# Reshaping a minibinder for an archaeal exosome protein

The target is an exosome protein from Candidatus Woesearchaeota.

Target sequence: MKIAHSAEVSVFCKDYEDYALVKNGLLQFFPFNIEEEKVQVRESTAEGLSGNIIKVAEVRIDKERDIRAFMENLLSALGKEGTATLLSQIESRLDDELFFYIRIDKKQWSKDGRAVLTDSGNCYHVKLAVAAFPKKREAAAALLRKFLSDFA

Starting binder: MKKKKISKSERRKMLDELEALILELQEYSIEIRTAINPKEKRKAIKEYGKAAKKAIKIAKELR

A model of the two together, with the target as the first chain:
Amino acid sequence: MKIAHSAEVSVFCKDYEDYALVKNGLLQFFPFNIEEEKVQVRESTAEGLSGNIIKVAEVRIDKERDIRAFMENLLSALGKEGTATLLSQIESRLDDELFFYIRIDKKQWSKDGRAVLTDSGNCYHVKLAVAAFPKKREAAAALLRKFLSDFA
Amino acid sequence: MKKKKISKSERRKMLDELEALILELQEYSIEIRTAINPKEKRKAIKEYGKAAKKAIKIAKELR
């Protein structure tokens, strides 16, 4: 069952954070060799007047096998409780363009490998382009519900 | 009416700050679009407004 056309993870890193640790956490979302899959980490950096540095890193995948492995890894890490939370929040996380959003706590993921849902904007941003057919909200919600129910 | 002369070094620093504010605005825009918690959404909107005001101020000084 194809769940998404693409998956993307992005993170903003402030200068008081360890970028190597944060970037390694970004790579941790992908339980496969991204170089063999020809997936690139896109990075941007800017420095403000006070010398503060902001870095952005993101990875996007669009192969069905890779997206499945990504989702299975994430839902396994979230566990039954985290997956049940996502299941209960499908409507609030699904936008009109059929993108589904998940926020993963930055510190717990990057330091401990623990997947914890957060409402904070200081997070890893997961974005799924839901592969609904027909391309309608109801079909996307049903697909997500079916997929997530196997892990709750 | 004469504008205050800005050194080449000062102008470069102001442009760098503007670039950093653009990244902040991008971050807050994502937070606003994807927030499911109303308190977090209001917080992100407030921070977006602060960054936008700073960016406008810098742009006016660069003119």

All structures and binding effects described here are computed predictions rather than measurements.

## The first helix and the loop beyond it

What does I30→L do in the binder's first helix?

Result: Predicted affinity increases. I30 lies against the target's strand residues F12 and H125, whereas leucine keeps only H125. Leucine generally suits a helix better than isoleucine does, which may outweigh the lost contact. The swap enters the parent sequence, the best design so far and the basis for each new round.

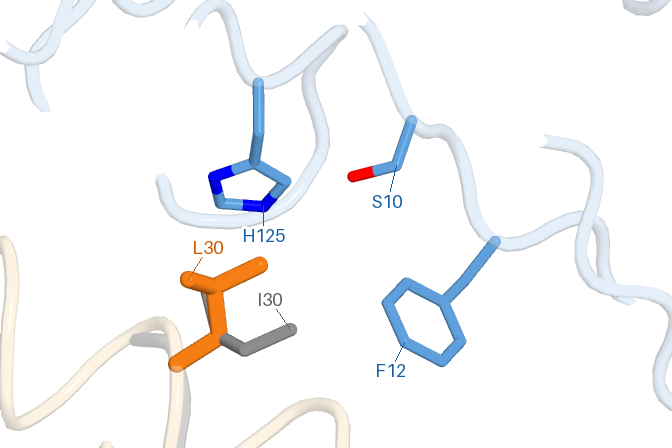
I30→L beside target S10, F12 and H125, with the old side chain gray, the new one orange and target residues blue. Dashes in these pictures mark polar contacts in a single prediction; the description keeps to bonds found in a majority of the models.

How does I36→P fare in the loop between the binder's helices?

Result: Predicted affinity decreases sharply. Isoleucine rests against the target's helical S92 and R93, but the proline variant cannot be placed reliably. Proline's ring shortens the side chain's reach and restricts the backbone, and either could disturb the loop. I36 stays.

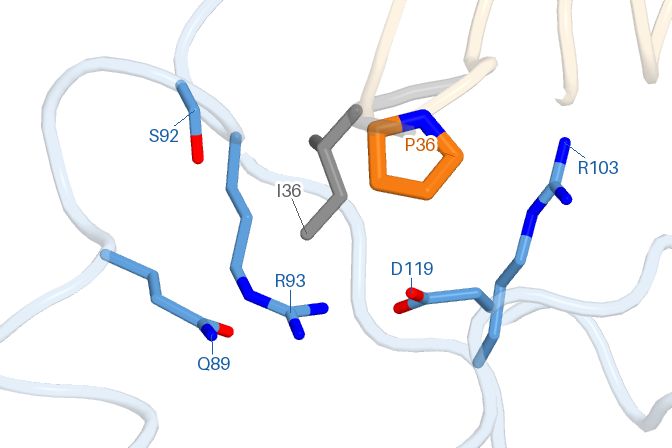
I36→P with target S92, R93 and their neighbors.

What happens when E27→K reverses a charge on the first helix?

Result: There is a large decrease in predicted affinity. The binder's E27 leans on target F12 and forms a salt bridge with target K14. With lysine, the binding arrangement becomes uncertain, plausibly because attraction to K14 turns into repulsion. The parent sequence keeps glutamate.

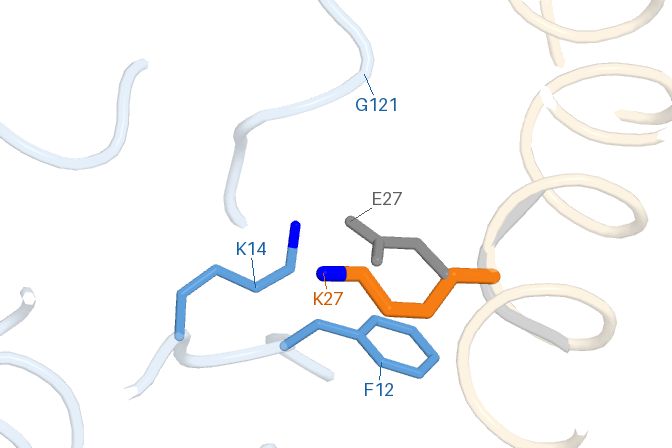
E27→K laid onto the earlier design's pose, near target F12 and K14.

And E17→L, earlier in the same helix?

Result: Predicted affinity decreases steeply. E17 touches target G48 and L49 and hydrogen-bonds to the L49 backbone. Leucine might seem a natural partner for another leucine, but its side chain cannot make that bond, which may be why no dependable complex emerges. The swap is dropped.

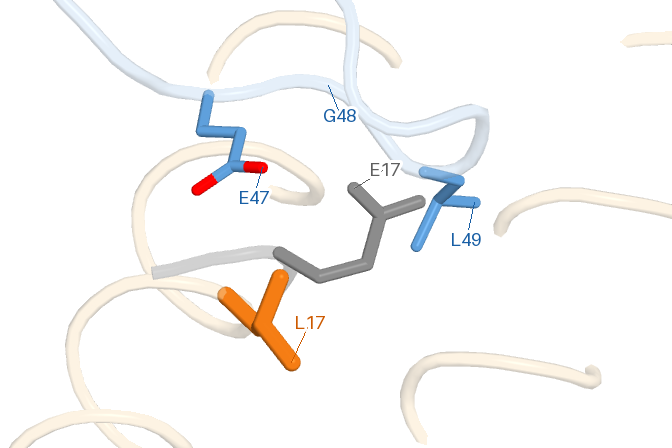
E17→L beside target E47, G48 and L49.

How does the binder's loop respond to A35→Y?

Result: The swap brings a large decrease in predicted affinity. Alanine only grazes target R103, and the tyrosine variant has no clear position on the target. A faint contact need not mean spare room, and the ring may simply be too bulky here. A35 remains.

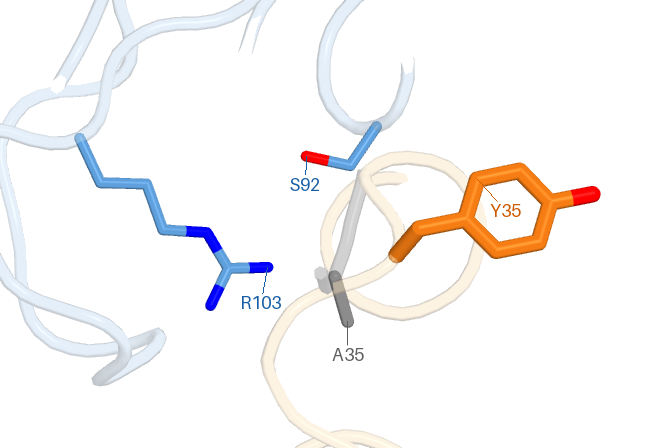
A35→Y superimposed on the earlier design's pose, with target S92 and R103.

What about N37→F, further along that loop?

Result: Predicted affinity decreases. The binder's asparagine sits against D119, in a target loop, and hydrogen-bonds to it. Phenylalanine has no polar group to offer that acidic residue, a likely reason its placement is unreliable. N37 is retained.

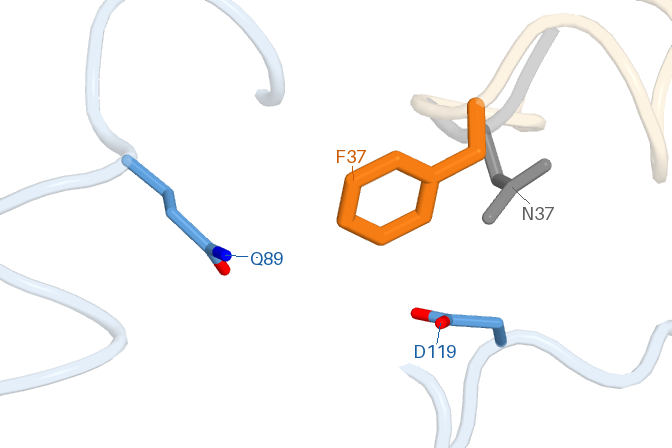
N37→F near target Q89 and D119.

## Along the target's strands and the D119 loop

Does E19→I on the binder's first helix change the picture?

Result: Predicted affinity decreases. Glutamate scarcely reaches target A46, while isoleucine settles against it, so the contacts do not explain the loss. Giving up a soluble, helix-friendly residue may cost more than the added packing returns. The parent sequence is unchanged.

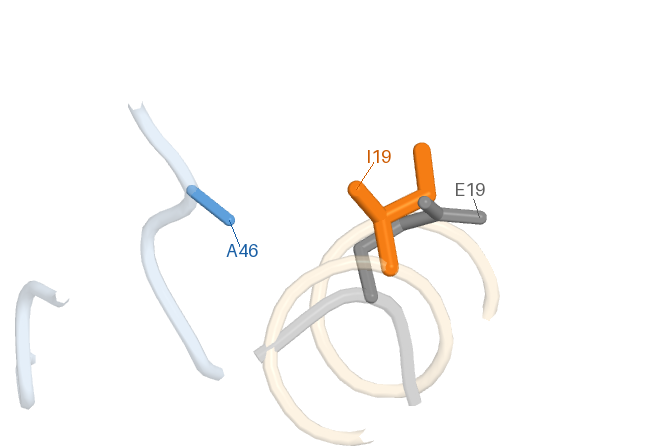
E19→I next to target A46.

What comes of E31→N, near the end of that helix?

Result: Predicted affinity increases greatly. E31 touches target G121 and hydrogen-bonds through its own backbone to target R103. Asparagine preserves both interactions and adds hydrogen bonds to the G121 backbone and to target H125. Its short, neutral amide can both donate and accept, which seems to suit this polar spot. N31 joins L30 in the parent sequence.

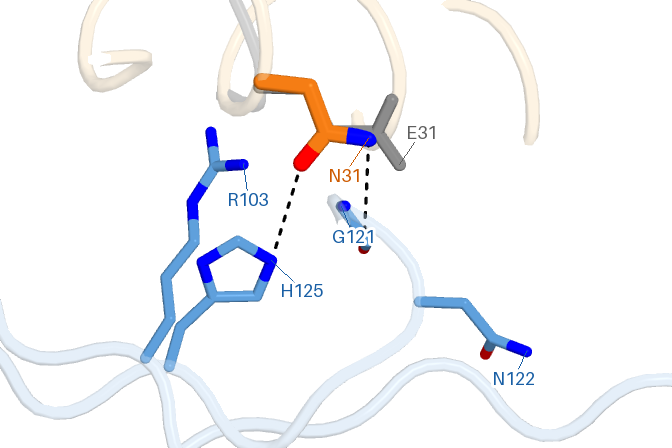
E31→N among target R103, G121, N122 and H125.

With N31 in place, how does E27→K behave?

Result: Once again, predicted affinity decreases sharply. Glutamate still contacts target F12 and pairs with target K14, and the lysine variant again lacks a trustworthy binding mode. The gain at position 31 apparently cannot offset like charges facing each other, so E27 stays.

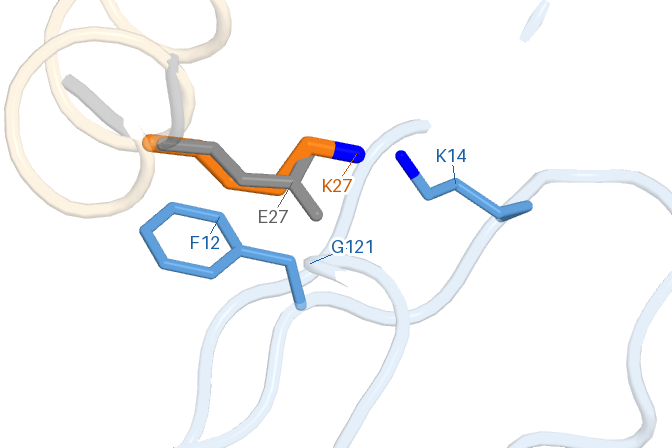
E27→K overlaid on the earlier design's pose, beside target F12, K14 and G121.

What if the binder takes N31→Y?

Result: A large decrease in predicted affinity follows. Asparagine engages target R103, G121 and H125, whereas tyrosine leaves the complex poorly defined. Although tyrosine can hydrogen-bond, its hydroxyl sits at the far end of a large ring, probably out of position for these close partners. The swap is discarded.

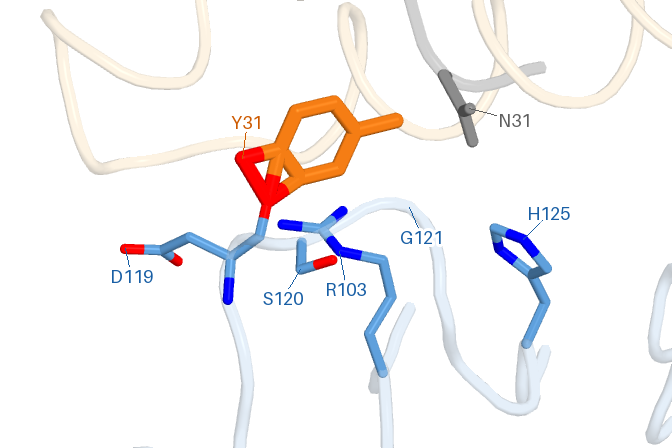
N31→Y with target R103, H125 and the loop from D119 to G121.

How does E40→S play out on the binder's second helix?

Result: Predicted affinity decreases by a wide margin. E40 lies along target D119 and S120, but serine only brushes D119. The binder's N37 also stops packing against D119, while its I36 starts to. Despite the target's negative charge here, glutamate's length seems useful for holding this loop, and E40 is kept.

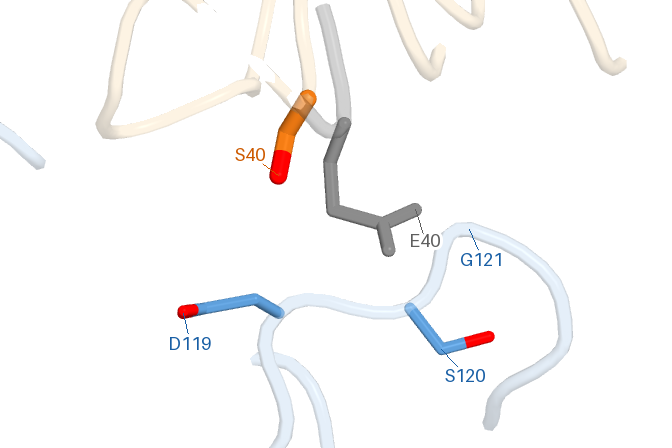
E40→S facing target D119, S120 and G121.

What does N31→D do, changing the binder's amide to an acid?

Result: Predicted affinity decreases greatly. Aspartate retains the hydrogen bonds to target R103 and H125, but loses both the packing against target G121 and the bond to its backbone. Like the original glutamate, it is negatively charged and lacks a side-chain donor. Together with the tyrosine round, this suggests the site needs both small size and a neutral amide. N31 stays.

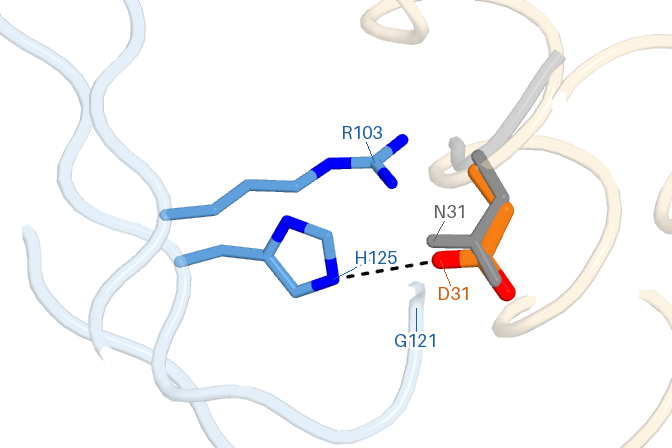
N31→D beside target R103, G121 and H125.

## Opposite the target's Y101 and R103

What is the effect of T34→W at the end of the binder's first helix?

Result: The decrease in predicted affinity is large. Threonine rests on target Y101 and hydrogen-bonds to target R103. Tryptophan spreads across target Y101, H125 and K127, but bonds to R103 through its backbone instead.

Nearby, the binder's L30 regains target F12, and the backbones of binder I36 and N37 bond to target D119. However, N37 loses its original bond to D119, and binder N31 loses its bonds to R103 and H125. The extra packing appears to come at the expense of the polar network, and T34 remains.

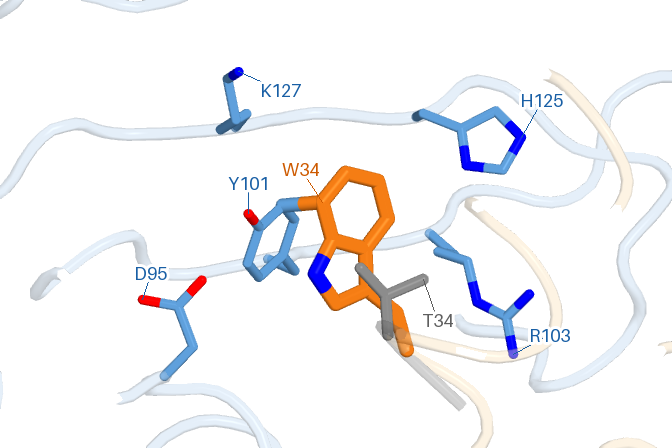
T34→W with target Y101, R103, H125 and K127.

How does T34→V compare, putting a methyl where the hydroxyl is?

Result: Here too, predicted affinity decreases sharply. Valine touches target Y101 and R103, with a backbone bond to R103 replacing threonine's hydrogen bond. The binder's N31 loses its own backbone bond to R103, and binder I36 loses contact with target R93. Since valine is about threonine's size, the missing hydroxyl is the likeliest cause, and tryptophan lacks it too. Threonine is retained.

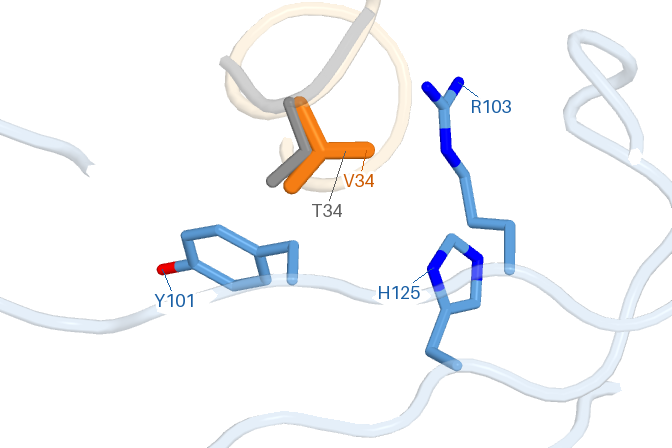
T34→V near target Y101, R103 and H125.

## From the target's L49 loop to F12

What does M14→L change, early in the binder's first helix?

Result: Predicted affinity is essentially unchanged. Methionine has only a glancing contact with target L49, and leucine makes no consistent contact, though binder K13 picks up L49 again. Position 14 seems peripheral to the interface, and the parent sequence keeps methionine.

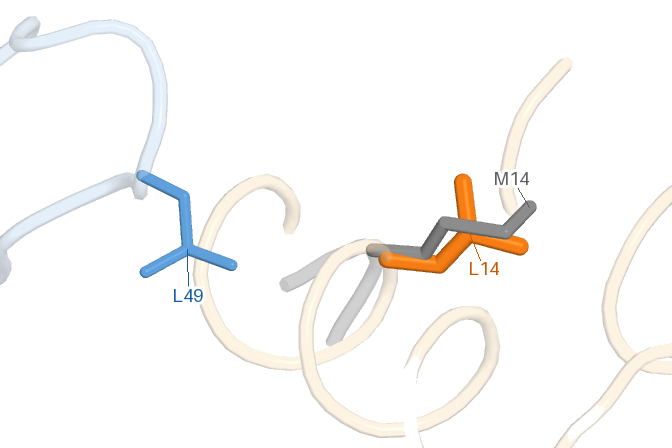
M14→L near target L49.

What happens with A20→V, further along the helix?

Result: Predicted affinity increases. Alanine touches target A46, and valine extends that contact to target E47. The binder's K13 gains target L49, while binder E17 loses its packing on target G48 and binder E24 loses target I54. A modestly larger nonpolar group probably fits this strand more snugly, even with those trades. V20 is carried forward.

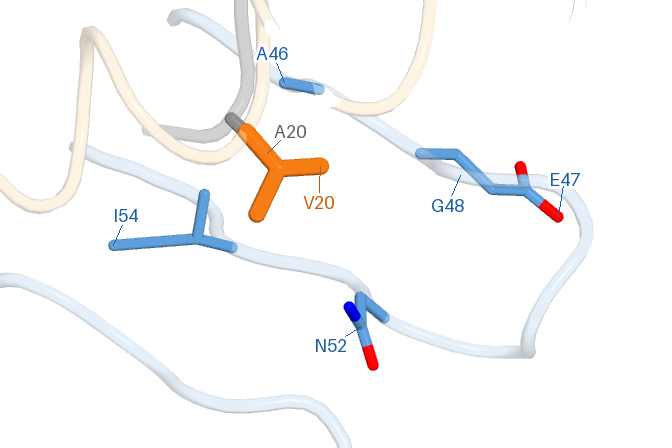
A20→V alongside target A46, E47, G48 and I54.

How does the binder fare with Q26→Y?

Result: Predicted affinity holds about steady. Glutamine contacts target F12. Tyrosine keeps that contact and reaches target E58, packing against it and forming a hydrogen bond, while binder L23 gains target S44. The contacts do not explain why these additions bring no benefit. Q26 stays.

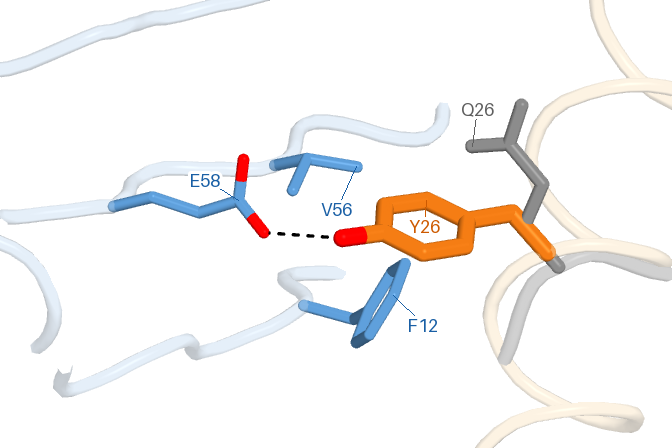
Q26→Y with target F12, V56 and E58.

With V20 present, what does M14→L do?

Result: Predicted affinity again shows no real change. Neither methionine nor leucine keeps in steady touch with the target, which fits a position outside the main binding surface. The swap is not adopted.

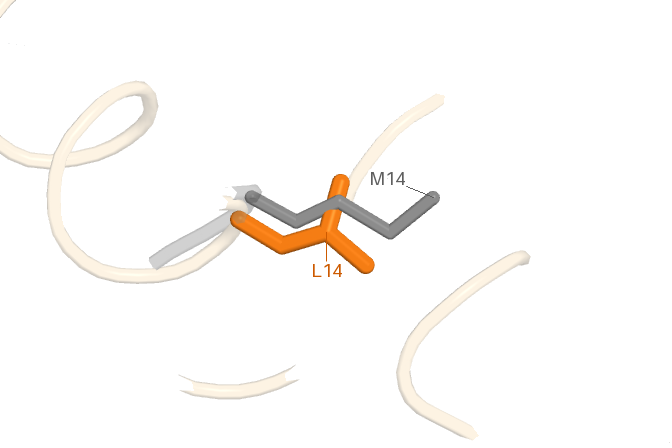
M14→L, with no target residue close enough to be drawn.

## The whole interface

The best design combines A20→V, I30→L and E31→N. Its predicted affinity is far higher than the starting binder's, and its interface is modelled with confidence.

Final binder: MKKKKISKSERRKMLDELEVLILELQEYSLNIRTAINPKEKRKAIKEYGKAAKKAIKIAKELR

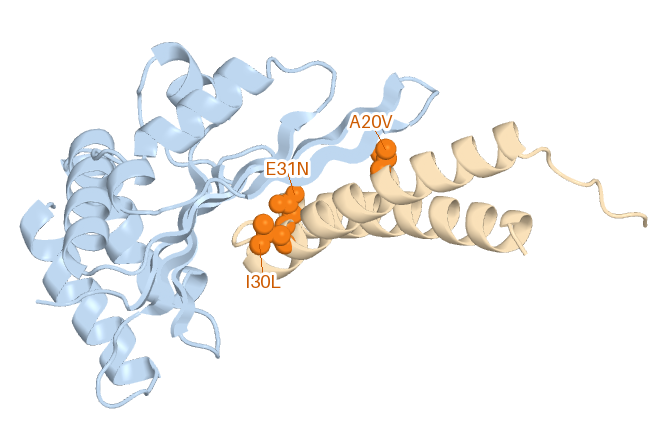
The final complex, with the target pale blue, the binder pale orange and the side chains that differ from the start as orange spheres.

Along the target's strands, the predictions favor moderately sized nonpolar side chains on the binder: V20 against A46 and E47, and L30 against H125. Binder L23 covers target A46, I54 and V56, and binder K13 meets target L49, though neither position is varied here. In the binder's loop, I36 is preferred to proline against target S92 and R93.

The favored polar residues are quite specific. The binder does best with an acid at 27 opposite target K14, a short neutral amide at 31 near target G121 and H125, and threonine's hydroxyl at 34 for target R103. At the target's D119 loop, the predictions favor a hydrogen-bonding N37 and the longer reach of E40.

They argue against a positive charge at binder position 27, acids at 31, large rings at 31, 34, 35 or 37, and replacing E17, E19 or T34 with nonpolar residues. Positions 14 and 26 tolerate the swaps tried. Added contact alone does not reliably raise predicted affinity against this target, so the predictions favor protecting the bonds around its K14, R103, D119 and H125 while adding bulk sparingly.